Client: I have a 73-residue minibinder for a DUF1310 family protein from Lactococcus piscium.

Target: MNRQALNDEMVAVVKSDEAHKIVEHEVKSLDEEAFTPEGVIKSYEINYKSIKYNPMGSIMFDVIINRDSNLVVSCSLNKRSGILSSGGVVLSENLVGLTERKGG

Starting design: MRYLRFERRGKKSLLPDVESFYQDGRYIYIILKDKVIVADLESDDHAAYEKDENGNPTDKEVPVDEDAFIPLN

A model of the two together, with the target as the first chain:
């Protein structure tokens, strides 16, 4: 399998409905009112140019919050037995500041 | 500065100054600038080790700054 085919496969996984549901779940864990007028998180956008693999078998990528390049969630996805899951996220400092003010 | 947000045994935490992380089974390997924290997701146990040039823990254990773990509600 060449590297272009591996990259195309990773992009397909990240574009899937399952991946988007995981991202929404992670975002809502930061702000339970996300995507509503009461929330501090209004939108997310996956940066498909940030996709890379971890040699341990996870797909990593960045998610931009509120169209603000300083508000970043870095996701890591694993697929085991056909099930896609996330073990945690890395947050930019400004995103922590935004979401800690709302609910800690 | 970037923060790892992770959960073990229903308790959520933030850890500052995280470069990356990976999970292998029940352990999460948290990559900091000069060390790796290996945390057991099924207990409260963790330890830190000097890291090699590839970010892997060595056999040299170093102290963990317990106050760096910021609990979340």
């Amino acid at each position: 399998m060449n590297r272009q085919a591996l990259n195309d496969e990773m992009v397909a996984v990240v574009k899937s409905d399952e991946a988007h549901k995981i991202v929404e779940h992670e975002v809502k864990s930061l702000d339970e009112e996300a995507f509503t007028p009461e929330g501090v998180i209004k939108s997310y956008e996956i940066n498909y140019k940030s996709i890379k693999y971890n040699p341990m078998g996870s797909i990593m990528f960045d998610v931009i919050i509120n169209r603000d390049s300083n508000l970043v969630v870095s996701c890591s996805l694993n697929k085991r037995s056909g099930i896609l899951s996330s073990g945690g996220v890395v947050l930019s400092e400004n995103l922590v500041g935004l979401t800690e003010r709302k609910g800690g | 500065m970037r923060y790892l947000r992770f959960e073990r045994r229903g308790k959520k935490s933030l850890l500052p100054d995280v470069e990356s992380f990976y999970q292998d089974g029940r352990y999460i390997y948290i990559i900091l600038k000069d060390k790796v924290i290996v945390a057991d997701l099924e207990s409260d146990d963790h330890a830190a080790y000097e890291k090699d040039e590839n970010g892997n823990p060595t056999d040299k254990e170093v102290p963990v700054d317990e106050d760096a773990f910021i609990p979340l509600n």

How does it sit?

Consultant: Its first strand pairs with a target strand, binder Tyr3 and Arg5 making backbone hydrogen bonds to target Leu91 and Val89. Binder Phe21, Tyr22 and Asp24 cover a neighbouring patch. Every structure and outcome here comes from a prediction model, with nothing measured in a lab.

Client: Binder Tyr22, in the third strand, rests on target Met56. True or false: Y22F and the starting design are predicted to bind about equally?

Consultant: True. Phenylalanine keeps Met56 and adds target Asn54, so the hydroxyl seems dispensable. The starting design remains the running best.

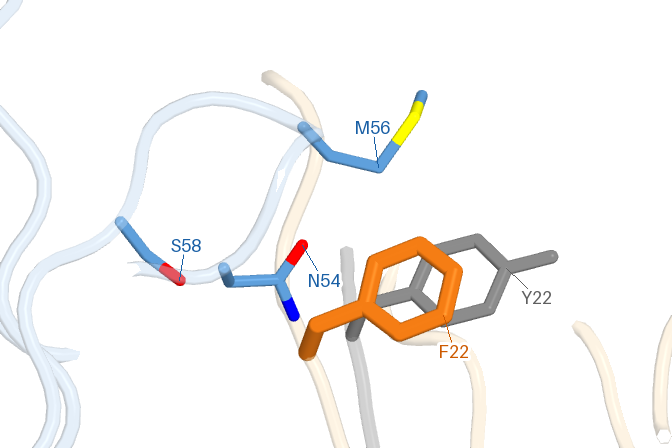
Y22F near target Asn54, Met56 and Ser58, with the old side chain gray, the new orange and target residues blue. These views use one predicted model apiece and draw its polar contacts as dashes; a bond that most other predictions lack is treated as absent in the text.

Client: Binder Tyr3 also lies against target Glu93 and Val96, and loop residue Asp24 against target Met56. Would Y3H with D24P lose grip?

Consultant: Yes, its predicted grip loosens greatly, and the model cannot place it reliably. Histidine offers less greasy surface and proline constrains the backbone; either could be responsible.

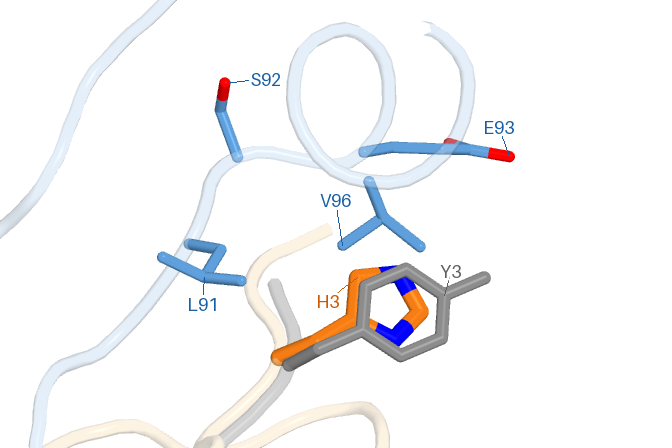
Y3H beside target Leu91, Ser92, Glu93 and Val96.

Client: Binder Arg5 hydrogen-bonds to target Ser29 and leans on Leu30 and Leu91. Does R5Y lose affinity?

Consultant: Yes, predicted affinity falls. Tyrosine keeps the packing and strand pairing but loses the Ser29 bonds, which probably need arginine's long, flexible reach.

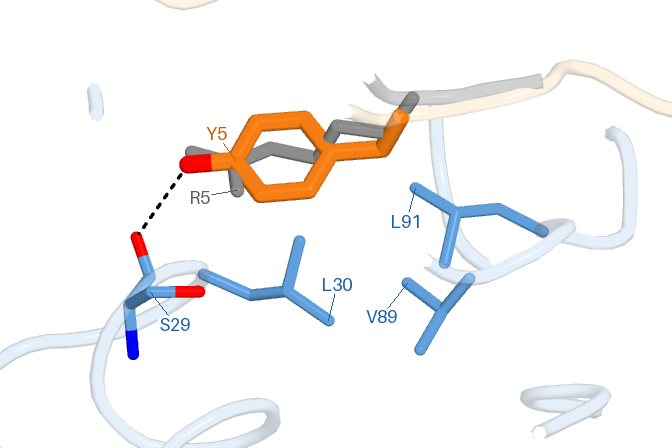
R5Y among target Ser29, Leu30, Val89 and Leu91.

Client: Binder Met1 makes a backbone bond to target Glu93, and third-strand Gln23 grazes target Gly87. I need something at least as good as the running best. Does M1N with Q23D clear that bar?

Consultant: Yes, it is predicted to surpass it and becomes the running best. Asn1 keeps the backbone bond, while Asp23 hydrogen-bonds to target Asn78 and, through its backbone, Arg80. Those additions may explain the gain, though neither substitution is isolated.

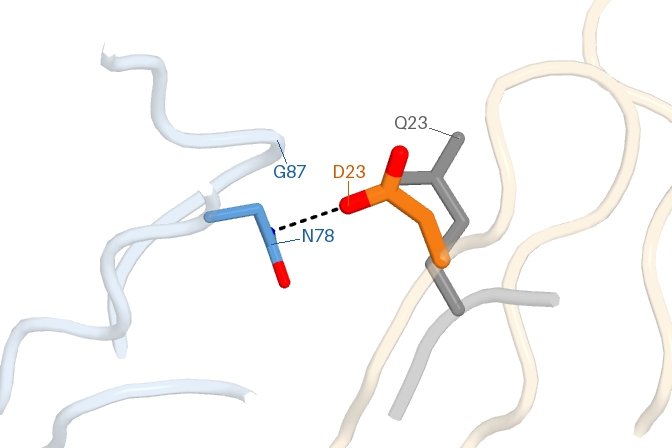
Q23D near target Asn78 and Gly87.

Client: Binder Leu14, in the second strand, skims target Leu91, Val96 and Glu100; loop residue Leu72 skims Glu100. My claim is that L14M with L72M binds about as well as the running best. True?

Consultant: False; predicted binding is worse. Met14 settles on target Val96, Met72 has no lasting contact, and some contacts appear elsewhere. That leaves the loss unexplained.

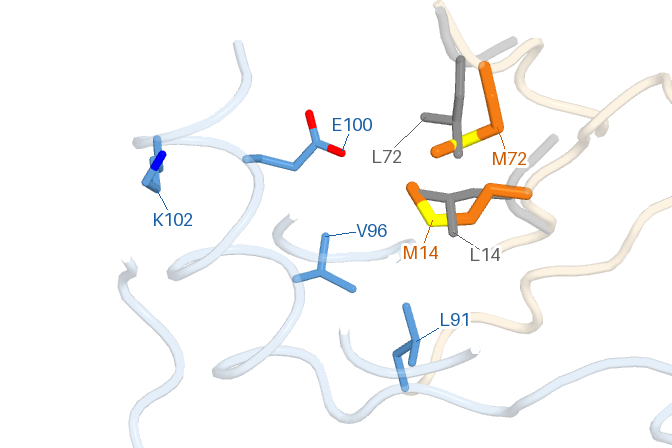
L14M and L72M with target Leu91, Val96, Glu100 and Lys102.

Client: Binder Arg5 still bonds to target Ser29. Would R5Y loosen the grip of this running best?

Consultant: Yes, the modelled grip loosens. Tyrosine again packs without bonding to Ser29, suggesting that bulk cannot replace the polar tip.

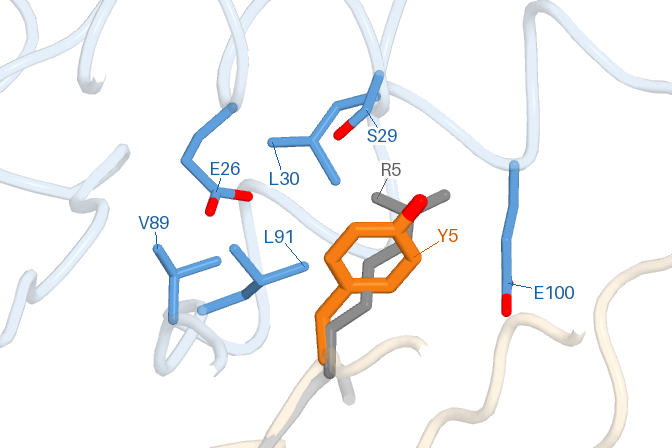
R5Y with target Glu26, Ser29, Leu30, Val89, Leu91 and Glu100.

Client: Binder Phe21, in the third strand, covers target Ser76, Gly88, Val89 and Val90. Does F21Y lose affinity when combined with R5A, at the Ser29 contact?

Consultant: Yes, affinity is predicted to drop. Tyr21 gains a hydrogen bond to target Gly88's backbone, but Ala5 gives up target Ser29 and Leu30. Losing arginine is a plausible cause, although the substitutions cannot be separated.

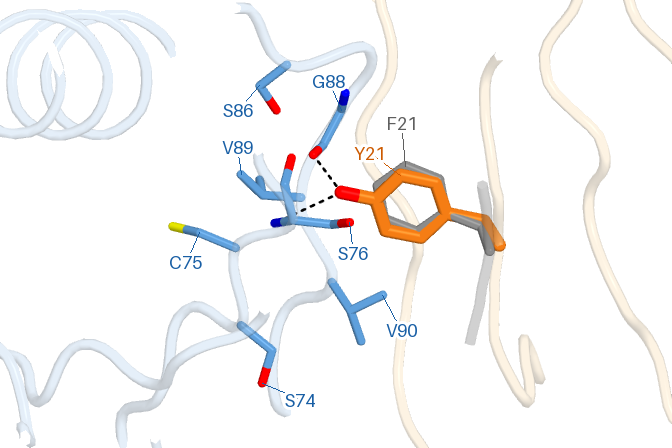
F21Y with target Ser74, Cys75, Ser76, Ser86, Gly88, Val89 and Val90.

Client: Binder Ile70, in a loop, has no persistent target contact. Does I70V at least match the running best?

Consultant: No, it is predicted to fall short. Valine makes no lasting contact either, so the interface offers no explanation.

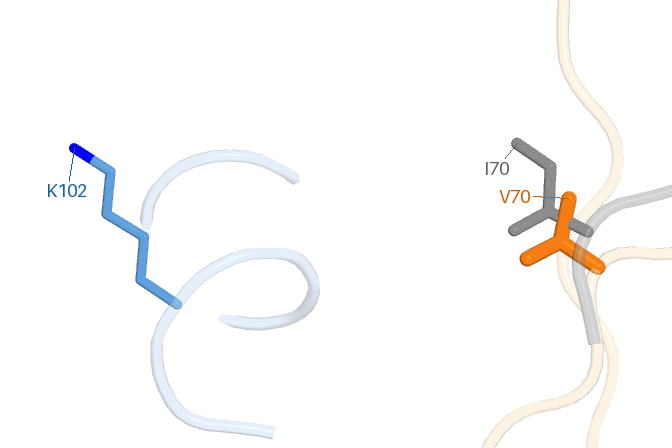
I70V with target Lys102.

Client: Binder Arg2, just before the first strand, lies on target Val90. True or false: R2I binds about as well as the running best?

Consultant: False; it is predicted to bind far worse. Isoleucine still touches Val90, but binder Asn1 loses its backbone bond to target Glu93. A branched side chain may disturb this end of the pairing.

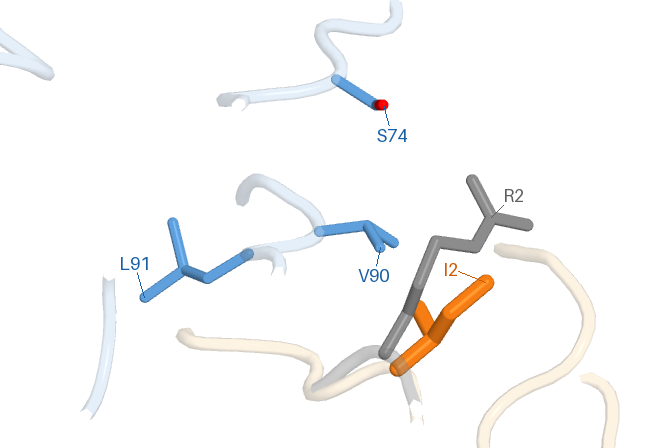
R2I near target Ser74, Val90 and Leu91.

Client: Binder Leu14 and Leu72 only brush the target, both near its Glu100. Would L14R with L72Y lose grip?

Consultant: Yes, the computed grip weakens. Neither new residue holds a target contact, and binder Arg5 loses its bonds to target Ser29, so the damage may be indirect.

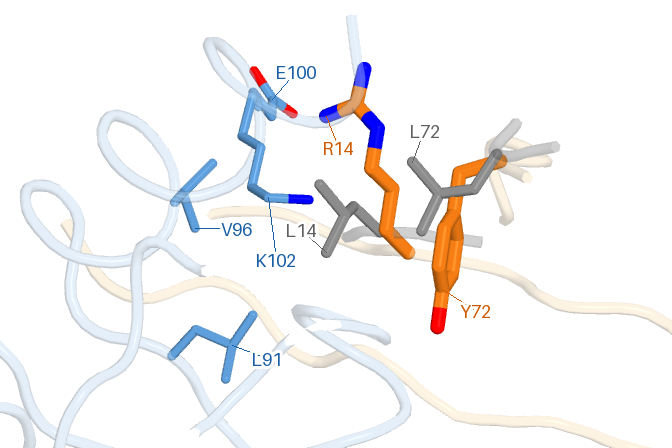
L14R and L72Y with target Leu91, Val96, Glu100 and Lys102.

Client: Binder Tyr29, in the fourth strand, has no stable contact with the target. Does Y29L lose affinity?

Consultant: No, it gains predicted affinity and becomes the running best. Leucine packs against target Met56, a good hydrophobic partner. Binder Asp23 also meets target Gly87, and binder Gly25 bonds to target Arg80, suggesting this whole edge sits closer.

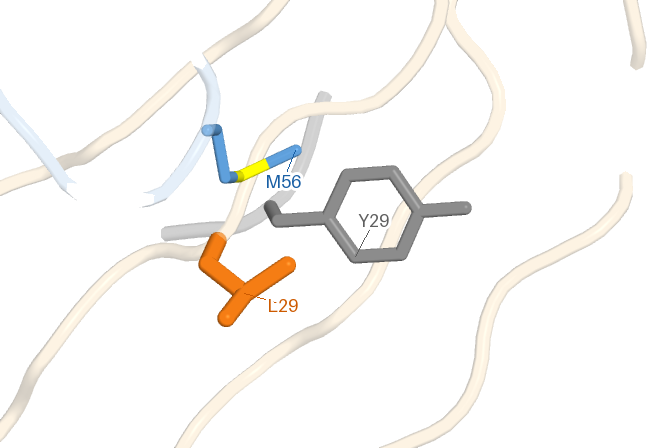
Y29L beside target Met56.

Client: Binder Arg5 now bonds to target Ser29 and rests on Leu30 and Leu91. Does R5S meet the standard of the running best?

Consultant: No, the prediction puts it below. Serine keeps the strand pairing and Leu91 but appears too short for the other two. Binder Lys12 picks up target Ser29 and a salt bridge to Glu26, evidently without compensating.

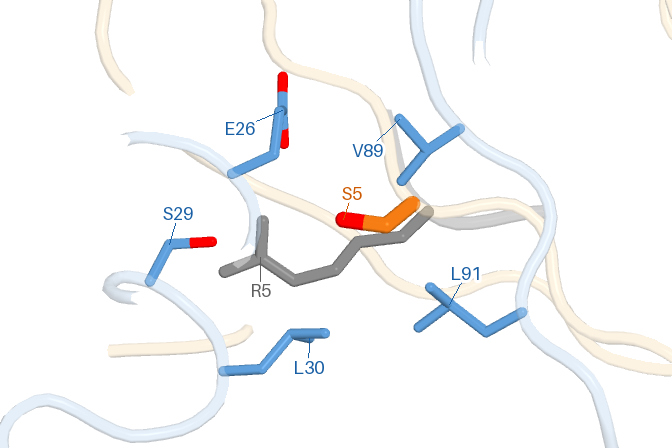
R5S with target Glu26, Ser29, Leu30, Val89 and Leu91.

Client: Binder Arg26, in a loop, sits near the like charge of target Arg80. I claim R26K and the running best bind about equally. True?

Consultant: True, as modelled. Lysine has no lasting target contact, and binder Asp23 slips off target Gly87. Exchanging positive residues seems to matter little, and Arg26 stays.

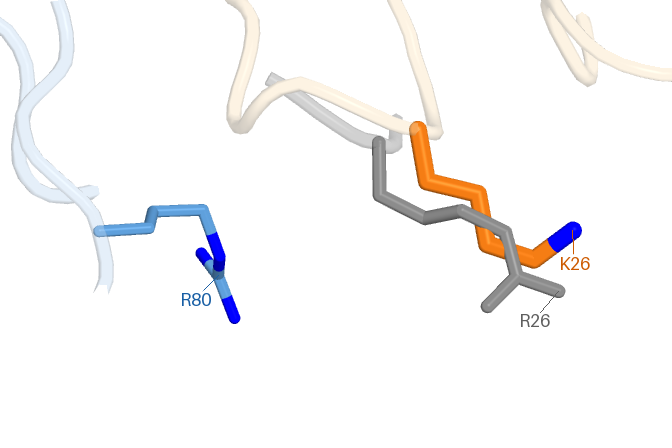
R26K with target Arg80.

Client: Binder Asp23 hydrogen-bonds to target Ser76 and Asn78 and touches Gly87. Would D23E lose grip?

Consultant: Yes, its grip is expected to slacken. Glutamate bonds to Asn78 and the Gly87 backbone but loses Ser76, and binder Leu29 leaves target Met56. The extra length may push this edge out of position.

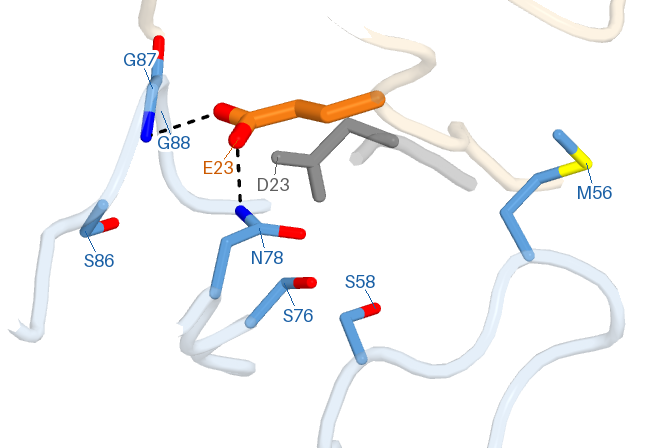
D23E with target Met56, Ser58, Ser76, Asn78, Ser86, Gly87 and Gly88.

Client: Binder Asn1 now only skims target Ser92 and Glu93, while Asp23 holds those same polar partners. Does N1M with D23F lose affinity?

Consultant: Yes, the predicted loss is large. Met1 makes the backbone bond to Glu93, but Phe23 packs on target Asn78 and Gly87 without hydrogen bonds, and binder Leu29 again leaves target Met56. A bulky ring at a polar site is the likelier culprit, though it is not tested alone.

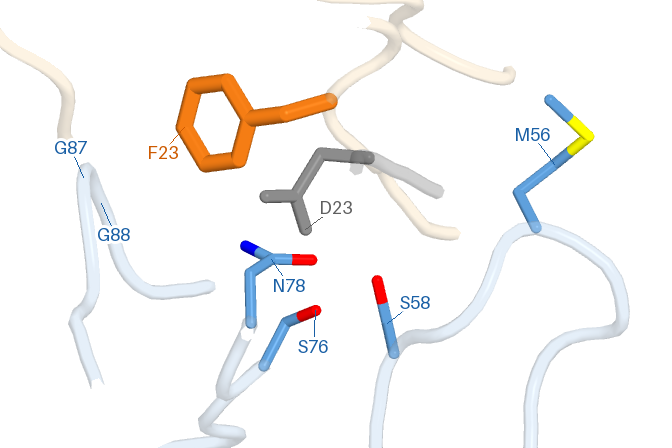
D23F with target Met56, Ser58, Ser76, Asn78, Gly87 and Gly88.

Client: Binder Phe21 still covers target Ser76, Gly88, Val89 and Val90. Is F21A at least as good as the running best?

Consultant: Yes, it is predicted to surpass it by a wide margin and is carried forward. Alanine only brushes target Met60, Ser76 and Val90, while binder Leu4 now reaches target Gly88. The ring may have acted as a spacer, keeping the surfaces apart.

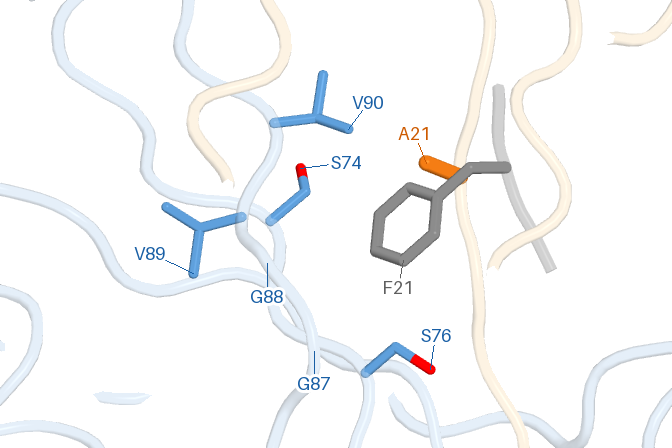
F21A with target Ser74, Ser76, Gly87, Gly88, Val89 and Val90.

Client: Which design is best overall?

Consultant: The one carrying M1N, F21A, Q23D and Y29L. It is predicted to bind far better than the start, with a confidently modelled interface.

Final design: NRYLRFERRGKKSLLPDVESAYDDGRYILIILKDKVIVADLESDDHAAYEKDENGNPTDKEVPVDEDAFIPLN

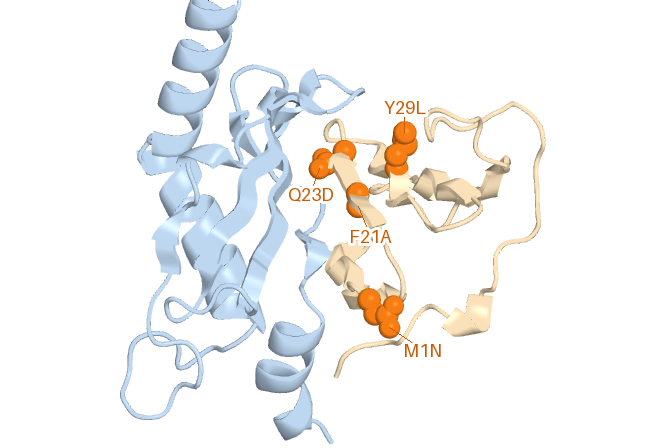
The final complex, with the target pale blue, the binder pale orange and side chains that differ from the start as orange spheres.

Client: What does this target want from a binder?

Consultant: The predictions favor a strand paired with target Val89 and Leu91, with binder Tyr3 against target Glu93 and Val96. They favor long, polar arginine at binder positions 2 and 5, reaching target Ser74 and Ser29 respectively. Around target Met56 they favor hydrophobic cover, from an aromatic ring at binder position 22 and leucine at 29. Binder position 21 does best small, and 23 with a short aspartate bonding near target Asn78 and Gly87.

They disfavor replacing binder Arg2 or Arg5, bulk at 21, longer side chains at 23, and combining histidine at 3 with proline at 24. They also favor leaving binder Leu14, Ile70 and Leu72 alone, despite how little these touch the target.